Substitutions in a minibinder against PorD

The target was pyruvate synthase subunit PorD from Pyrococcus horikoshii.

Target sequence: AESPFKADIERAQKELTEKMTPGAIAYIPGSSVINKTGSWRVFKPEFHKDKCVRCFLCYIYCPEPAIYLDEEGYPVFDYDYCKGCGICANECPTKAIEMVREVK

Starting binder sequence: FEEDRRRIIRRLREALARGAGSASREFIREVLREIREVMLRYIFHGEDFDYPRLLEFAREAGALIRELRRQ

All structures and binding outcomes described here were computed, and none was measured.

1. F44Y+I65V was predicted to be harmless, and the starting design remained the reference, meaning the best design so far. Binder Phe44, on helix 2, had rested against target Ile9 and Gln13, whereas in a shifted pose the tyrosine only grazed target Pro93 and Thr94. Binder residue 65 barely reached target Ile60 as either isoleucine or valine.

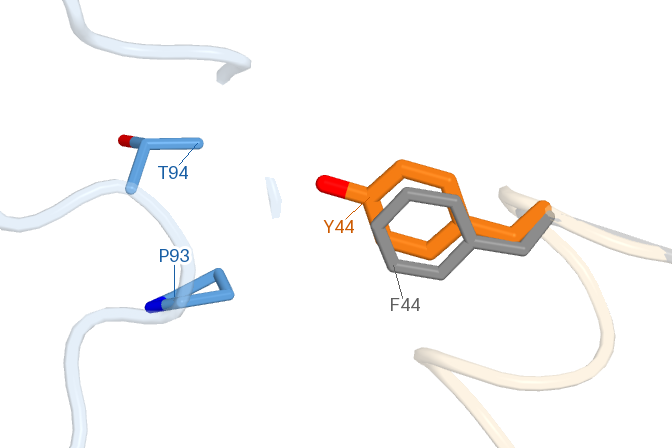
F44Y near target Pro93 and Thr94, with the old side chain gray, the new one orange and target residues blue. Here and below, any dashes link polar atoms that lie close in one sampled model; a bond that most other predictions lack is treated as absent in the text.

2. R36K+F44L+R69L came out neutral in the prediction and was not kept. Binder Lys36 preserved the salt bridge to target Glu91, though not the hydrogen bond to its backbone. Binder Leu44 lay against target Ile9 and Glu10, perhaps offsetting the loss of binder Arg69's hydrogen bonds to the backbone of target Tyr61 and Cys62.

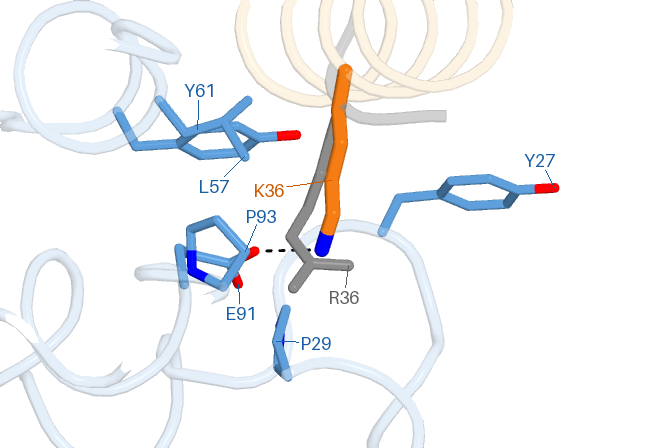
R36K with target Leu57, Tyr61 and Glu91.

3. F44N+R59E was also predicted to be harmless, leaving the reference unchanged. Binder Asn44 found no stable partner, and residue 59 stayed marginal despite its reversed charge. The phenylalanine's packing against target Ile9 and Gln13 therefore seemed dispensable here.

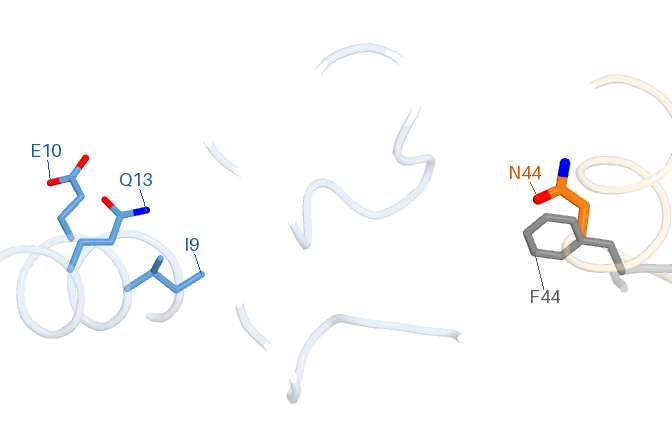
F44N with target Ile9, Glu10 and Gln13.

4. I35Y+R59I made no predicted difference and was set aside. The larger binder Tyr35 reached target Leu57 and Ile60, while binder Ile59 remained peripheral. The pose shifted and binder Leu32 lost its backbone hydrogen bond to target Tyr61, so gains and losses may have cancelled.

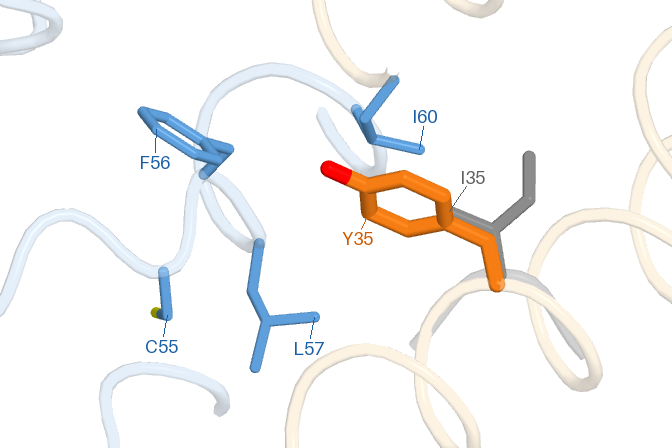
I35Y with target Phe56, Leu57 and Ile60.

5. F44A+R69L was predicted to be harmful and was dropped. The binder could not be placed reliably, leaving no new contacts to read. Since R69L had been tolerated in variant 2, the trouble may have been giving up packing at binder position 44 and hydrogen bonding at 69 together.

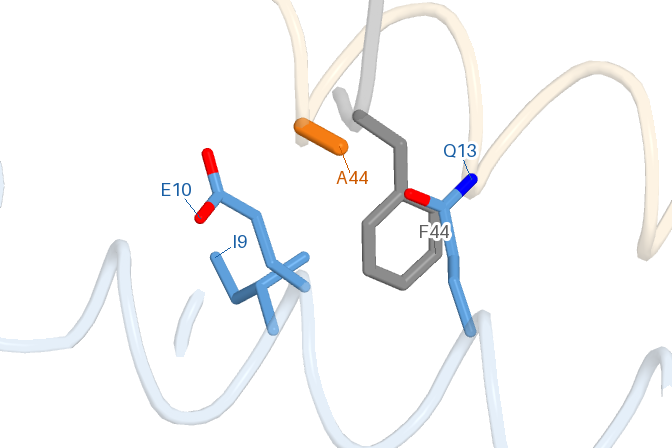
F44A with target Ile9, Glu10 and Gln13.

6. The prediction for F44I+R69F was neutral, so the reference stood. Binder Ile44 retained the packing against target Ile9 and Gln13. In a shifted pose, binder Phe69 met target Ile28 and Pro29, nonpolar contact that possibly compensated for the arginine's hydrogen bonds.

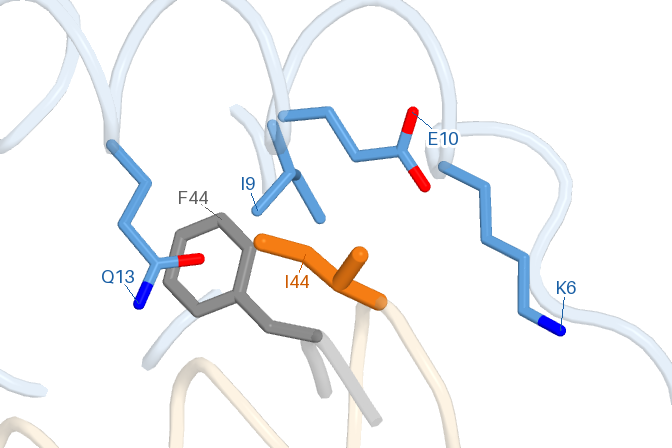
F44I with target Lys6, Ile9, Glu10 and Gln13.

7. L40I+A58V, predicted to be harmful, was discarded. No dependable pose emerged. In the reference, binder Leu40 lay against target Leu57 and Pro93, and binder Ala58 against target Phe56. Both replacements were beta-branched, which could have strained the helices or their fit, but neither was tested alone.

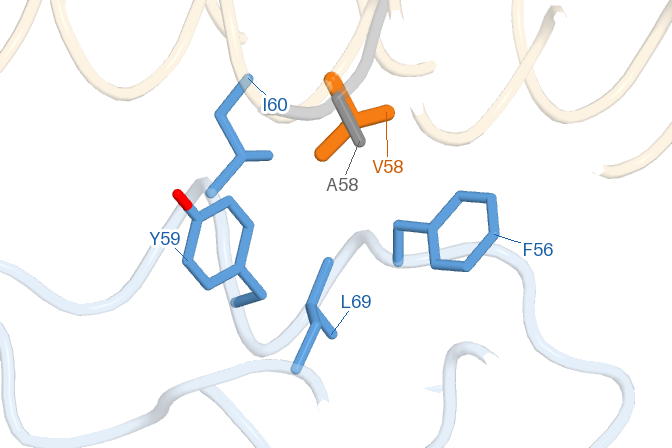
A58V with target Phe56, Tyr59 and Ile60.

8. I35W+R36F+A58F was predicted to be very harmful and was rejected. There was no trustworthy pose to inspect. Phenylalanine at binder position 36 could not form the salt bridge to target Glu91, and the added rings may have crowded target Phe56 and Ile60, but these effects could not be separated.

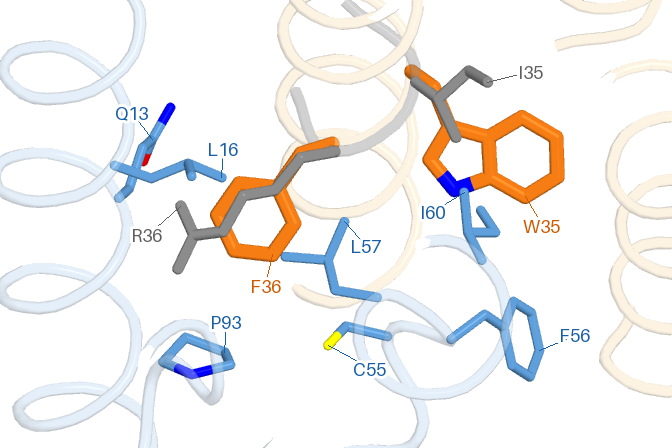
I35W+R36F with target Phe56, Leu57, Ile60 and Pro93.

9. R36K+M39I+L55R appeared harmless in the prediction and was not adopted. Binder Lys36 again paired with target Glu91, and residue 39 moved from target Phe56 and Ile60 to Cys55 and Leu57. Binder Arg55 still covered target Phe56 and added hydrogen bonds to the backbone of target Asp70 and Glu71, without net benefit.

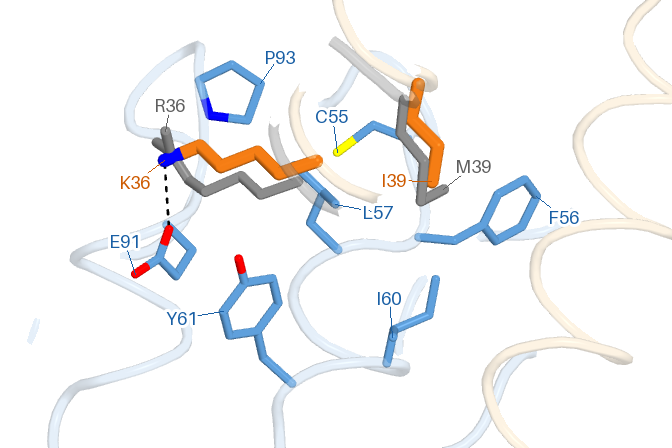
R36K+M39I with target Cys55, Leu57, Tyr61 and Glu91.

10. Y51M+E67A was predicted to be slightly helpful and became the reference. Binder Met51, on helix 3, kept the tyrosine's packing against target Arg54 and Phe56 but lost its hydrogen bond to the backbone of target Glu72. The pose shifted, bringing binder Met39, Ile43 and Phe44 onto target Leu57, Val53 and Pro93, respectively. The flexible methionine may have allowed this reseating, although E67A, at a position without stable target contact, could also have contributed.

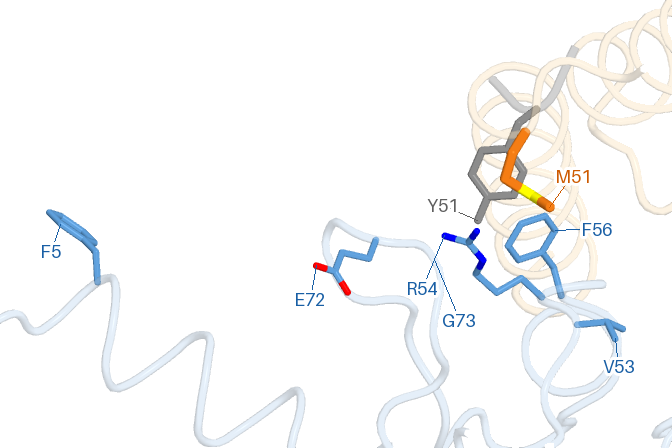
Y51M with target Arg54, Phe56 and Glu72.

11. F1P+E14A+H45G was predicted to be very helpful and was carried forward. None of these binder positions engaged the target steadily before or after, so contacts did not explain the gain. Proline and glycine in loops, or alanine in helix 1, might have favored the binder's own fold.

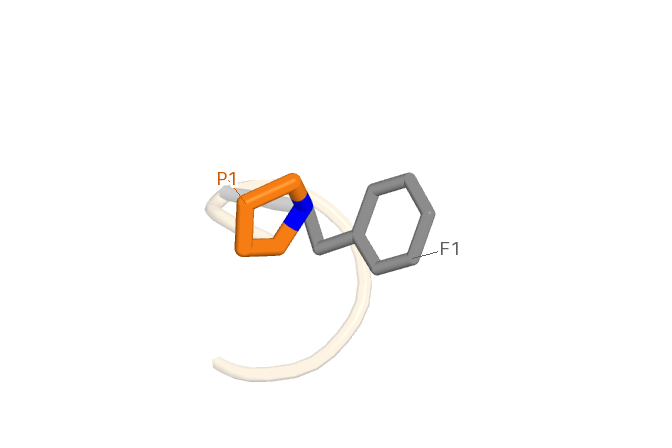
F1P, with no target residue near enough to draw.

12. Against this new reference, G21S+E30D was predicted to be harmful and was dropped. Neither position had a stable target partner, yet binder Met51 left target Arg54 and binder Arg59 lost its hydrogen bond to the backbone of target Leu69. An indirect effect was plausible, since serine restricts a loop more than glycine and aspartate suits a helix less than glutamate.

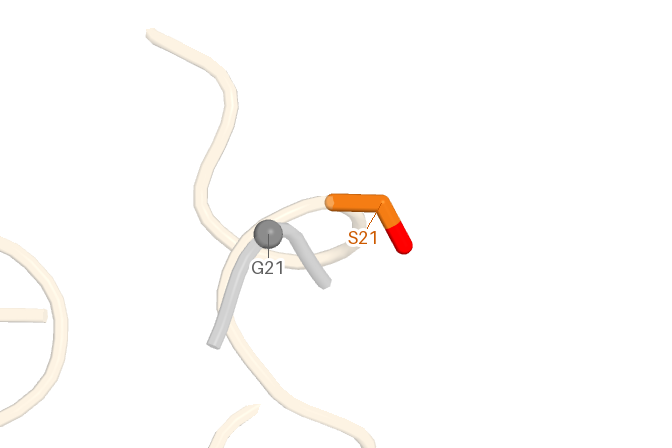
G21S, with no target residue in drawing range.

13. I43F+L55Y was harmless by prediction and was not retained. Binder Phe43 added contact with target Arg54, while binder Tyr55 reached target Leu69 and hydrogen-bonded to the backbone of target Asp70. Binder Arg59 lost its hold on that same pair, suggesting that one side chain had merely taken over from another.

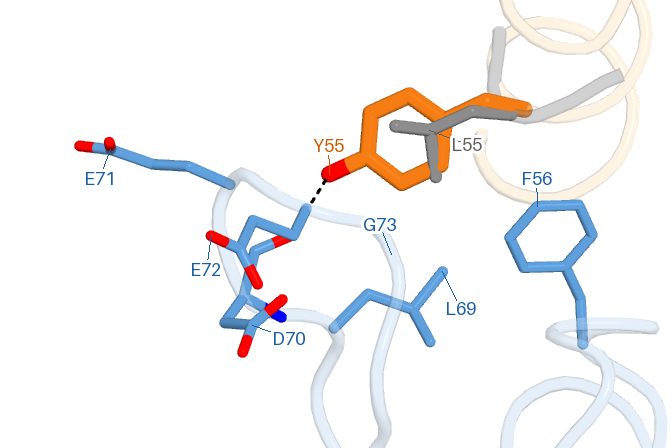
L55Y with target Phe56, Leu69, Asp70 and Gly73.

14. With I35L+R36K+M39Q the predicted effect was harmful, and the reference stayed. Binder Leu35 still met target Ile60, and binder Lys36 kept the salt bridge to target Glu91 without the backbone hydrogen bond. Binder Gln39 gave up target Phe56 and bonded to the backbone of target Cys55. A polar amide may have suited this greasy patch poorly, though its effect was not isolated.

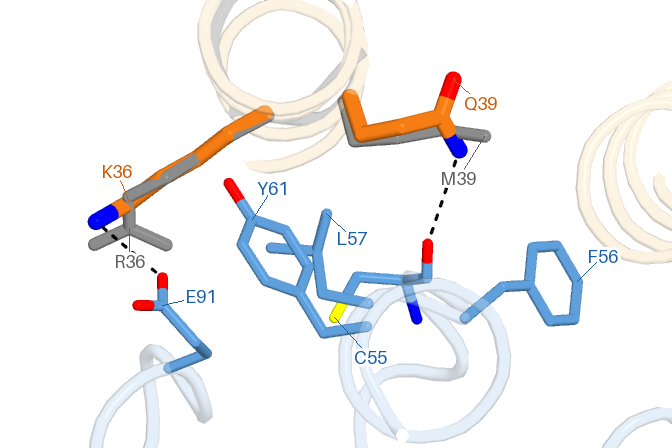
R36K+M39Q with target Cys55, Phe56, Leu57 and Glu91.

15. R36K+R69L was predicted to be harmful and was not kept. Binder Lys36 lost contact with target Tyr61 and the Glu91 backbone, and residue 69 left target Cys62 and Pro63 for Met20 and Ile25. Both substitutions had been tolerated alongside F44L in variant 2, so the value of the arginines apparently depended on the surrounding sequence.

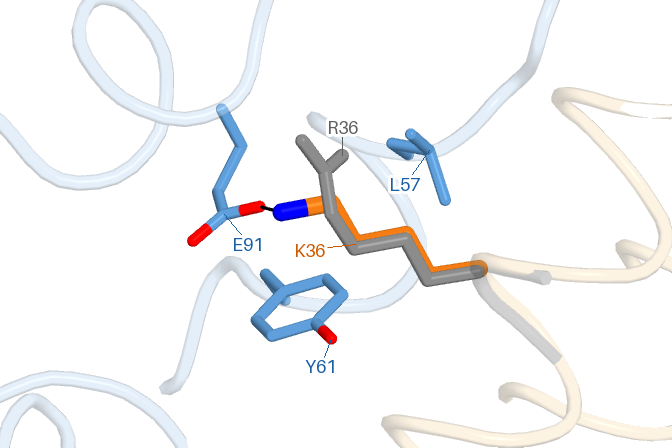
R36K beside target Leu57, Tyr61 and Glu91.

16. F49Y+R53E, predicted to be slightly helpful, became the reference. Neither binder position, 49 in a loop or 53 on helix 3, made lasting contact with the target before or after. The interface offered no explanation for the small gain.

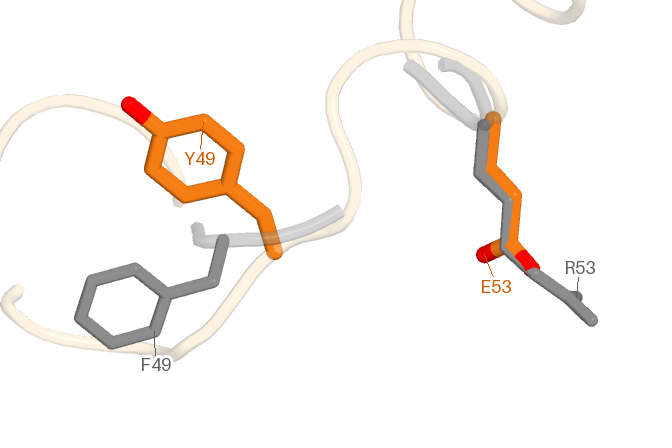
F49Y+R53E, with no target residue close enough to show.

17. L54A+A58I came out harmful in the prediction and was discarded. Binder residue 54 still only brushed target Phe56, while binder Ile58 added target Tyr59 to its contact with that ring. Binder Arg66 lost its hydrogen bonds to the backbone of target Tyr59 and Ile67. Extra bulk at 58 may have disturbed the seating of helix 3, consistent with variants 7 and 8.

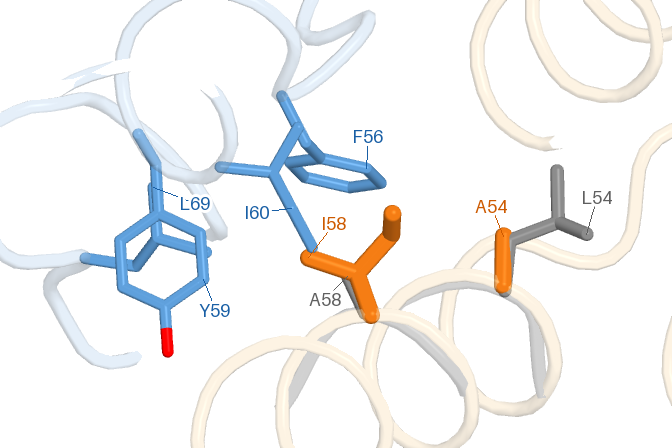
L54A+A58I with target Phe56, Tyr59 and Ile60.

18. S22A+E30D was predicted to be harmless and left the reference in place. Both binder positions remained without stable target contact. Tolerance of E30D here pointed toward G21S as the problem in variant 12, although the backgrounds differed.

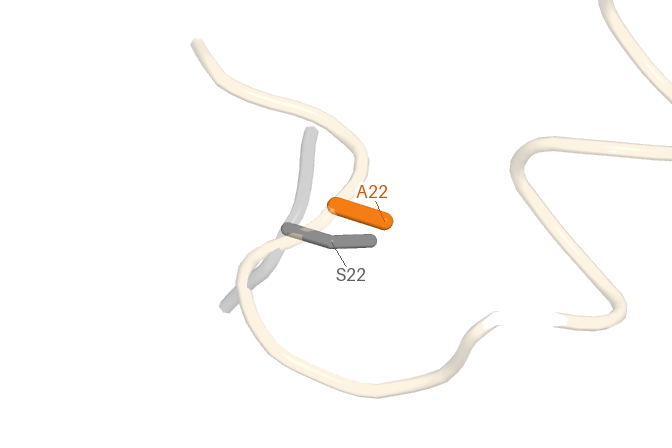
S22A, with no target residue near enough to include.

The best design was variant 16, which carried F1P+E14A+H45G+F49Y+Y51M+R53E+E67A. It was predicted to be far better than the start, with a confidently modelled interface.

Final binder sequence: PEEDRRRIIRRLRAALARGAGSASREFIREVLREIREVMLRYIFGGEDYDMPELLEFAREAGALIRALRRQ

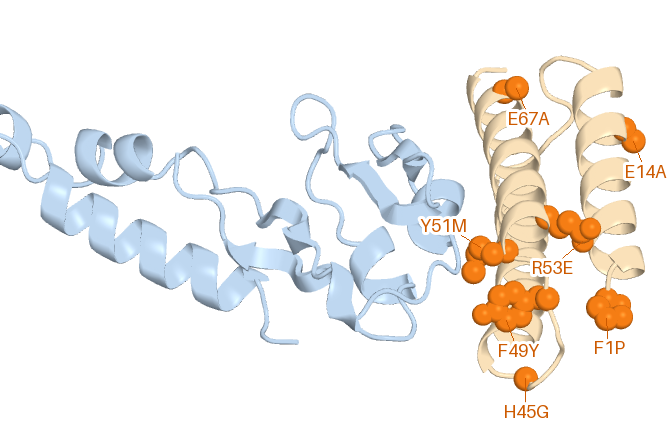
The final complex, with the target pale blue, the binder pale orange and side chains that differ from the start as orange spheres.

Overall, the predictions favored a nonpolar face on binder helices 2 and 3. Binder Leu32, Ile35 and Met39 covered the patch formed by target Phe56, Leu57, Ile60 and Tyr61, while binder Met51, Leu55 and Ala58 gathered around target Phe56. Binder Ile43 met target Val53 and Cys55, and binder Leu40 and Phe44 met target Pro93, although position 44 had accepted quite varied side chains in the starting design.

Arginines supplied most of the polar contacts. Binder Arg36 formed the salt bridge to target Glu91, and binder Arg59, Arg66 and Arg69 hydrogen-bonded to the target backbone. Lysine preserved that salt bridge but was tolerated only in some combinations.

The predictions thus favored a positive charge at binder position 36, a nonpolar side chain at 39 and a small one at 58. They argued against enlarging Ala58, making residue 39 polar, or replacing Arg36 and Arg69 together in the improved binder, though all of this rested on combined substitutions. Added contacts often brought no benefit, and the largest predicted gain came from loop and helix positions outside the interface.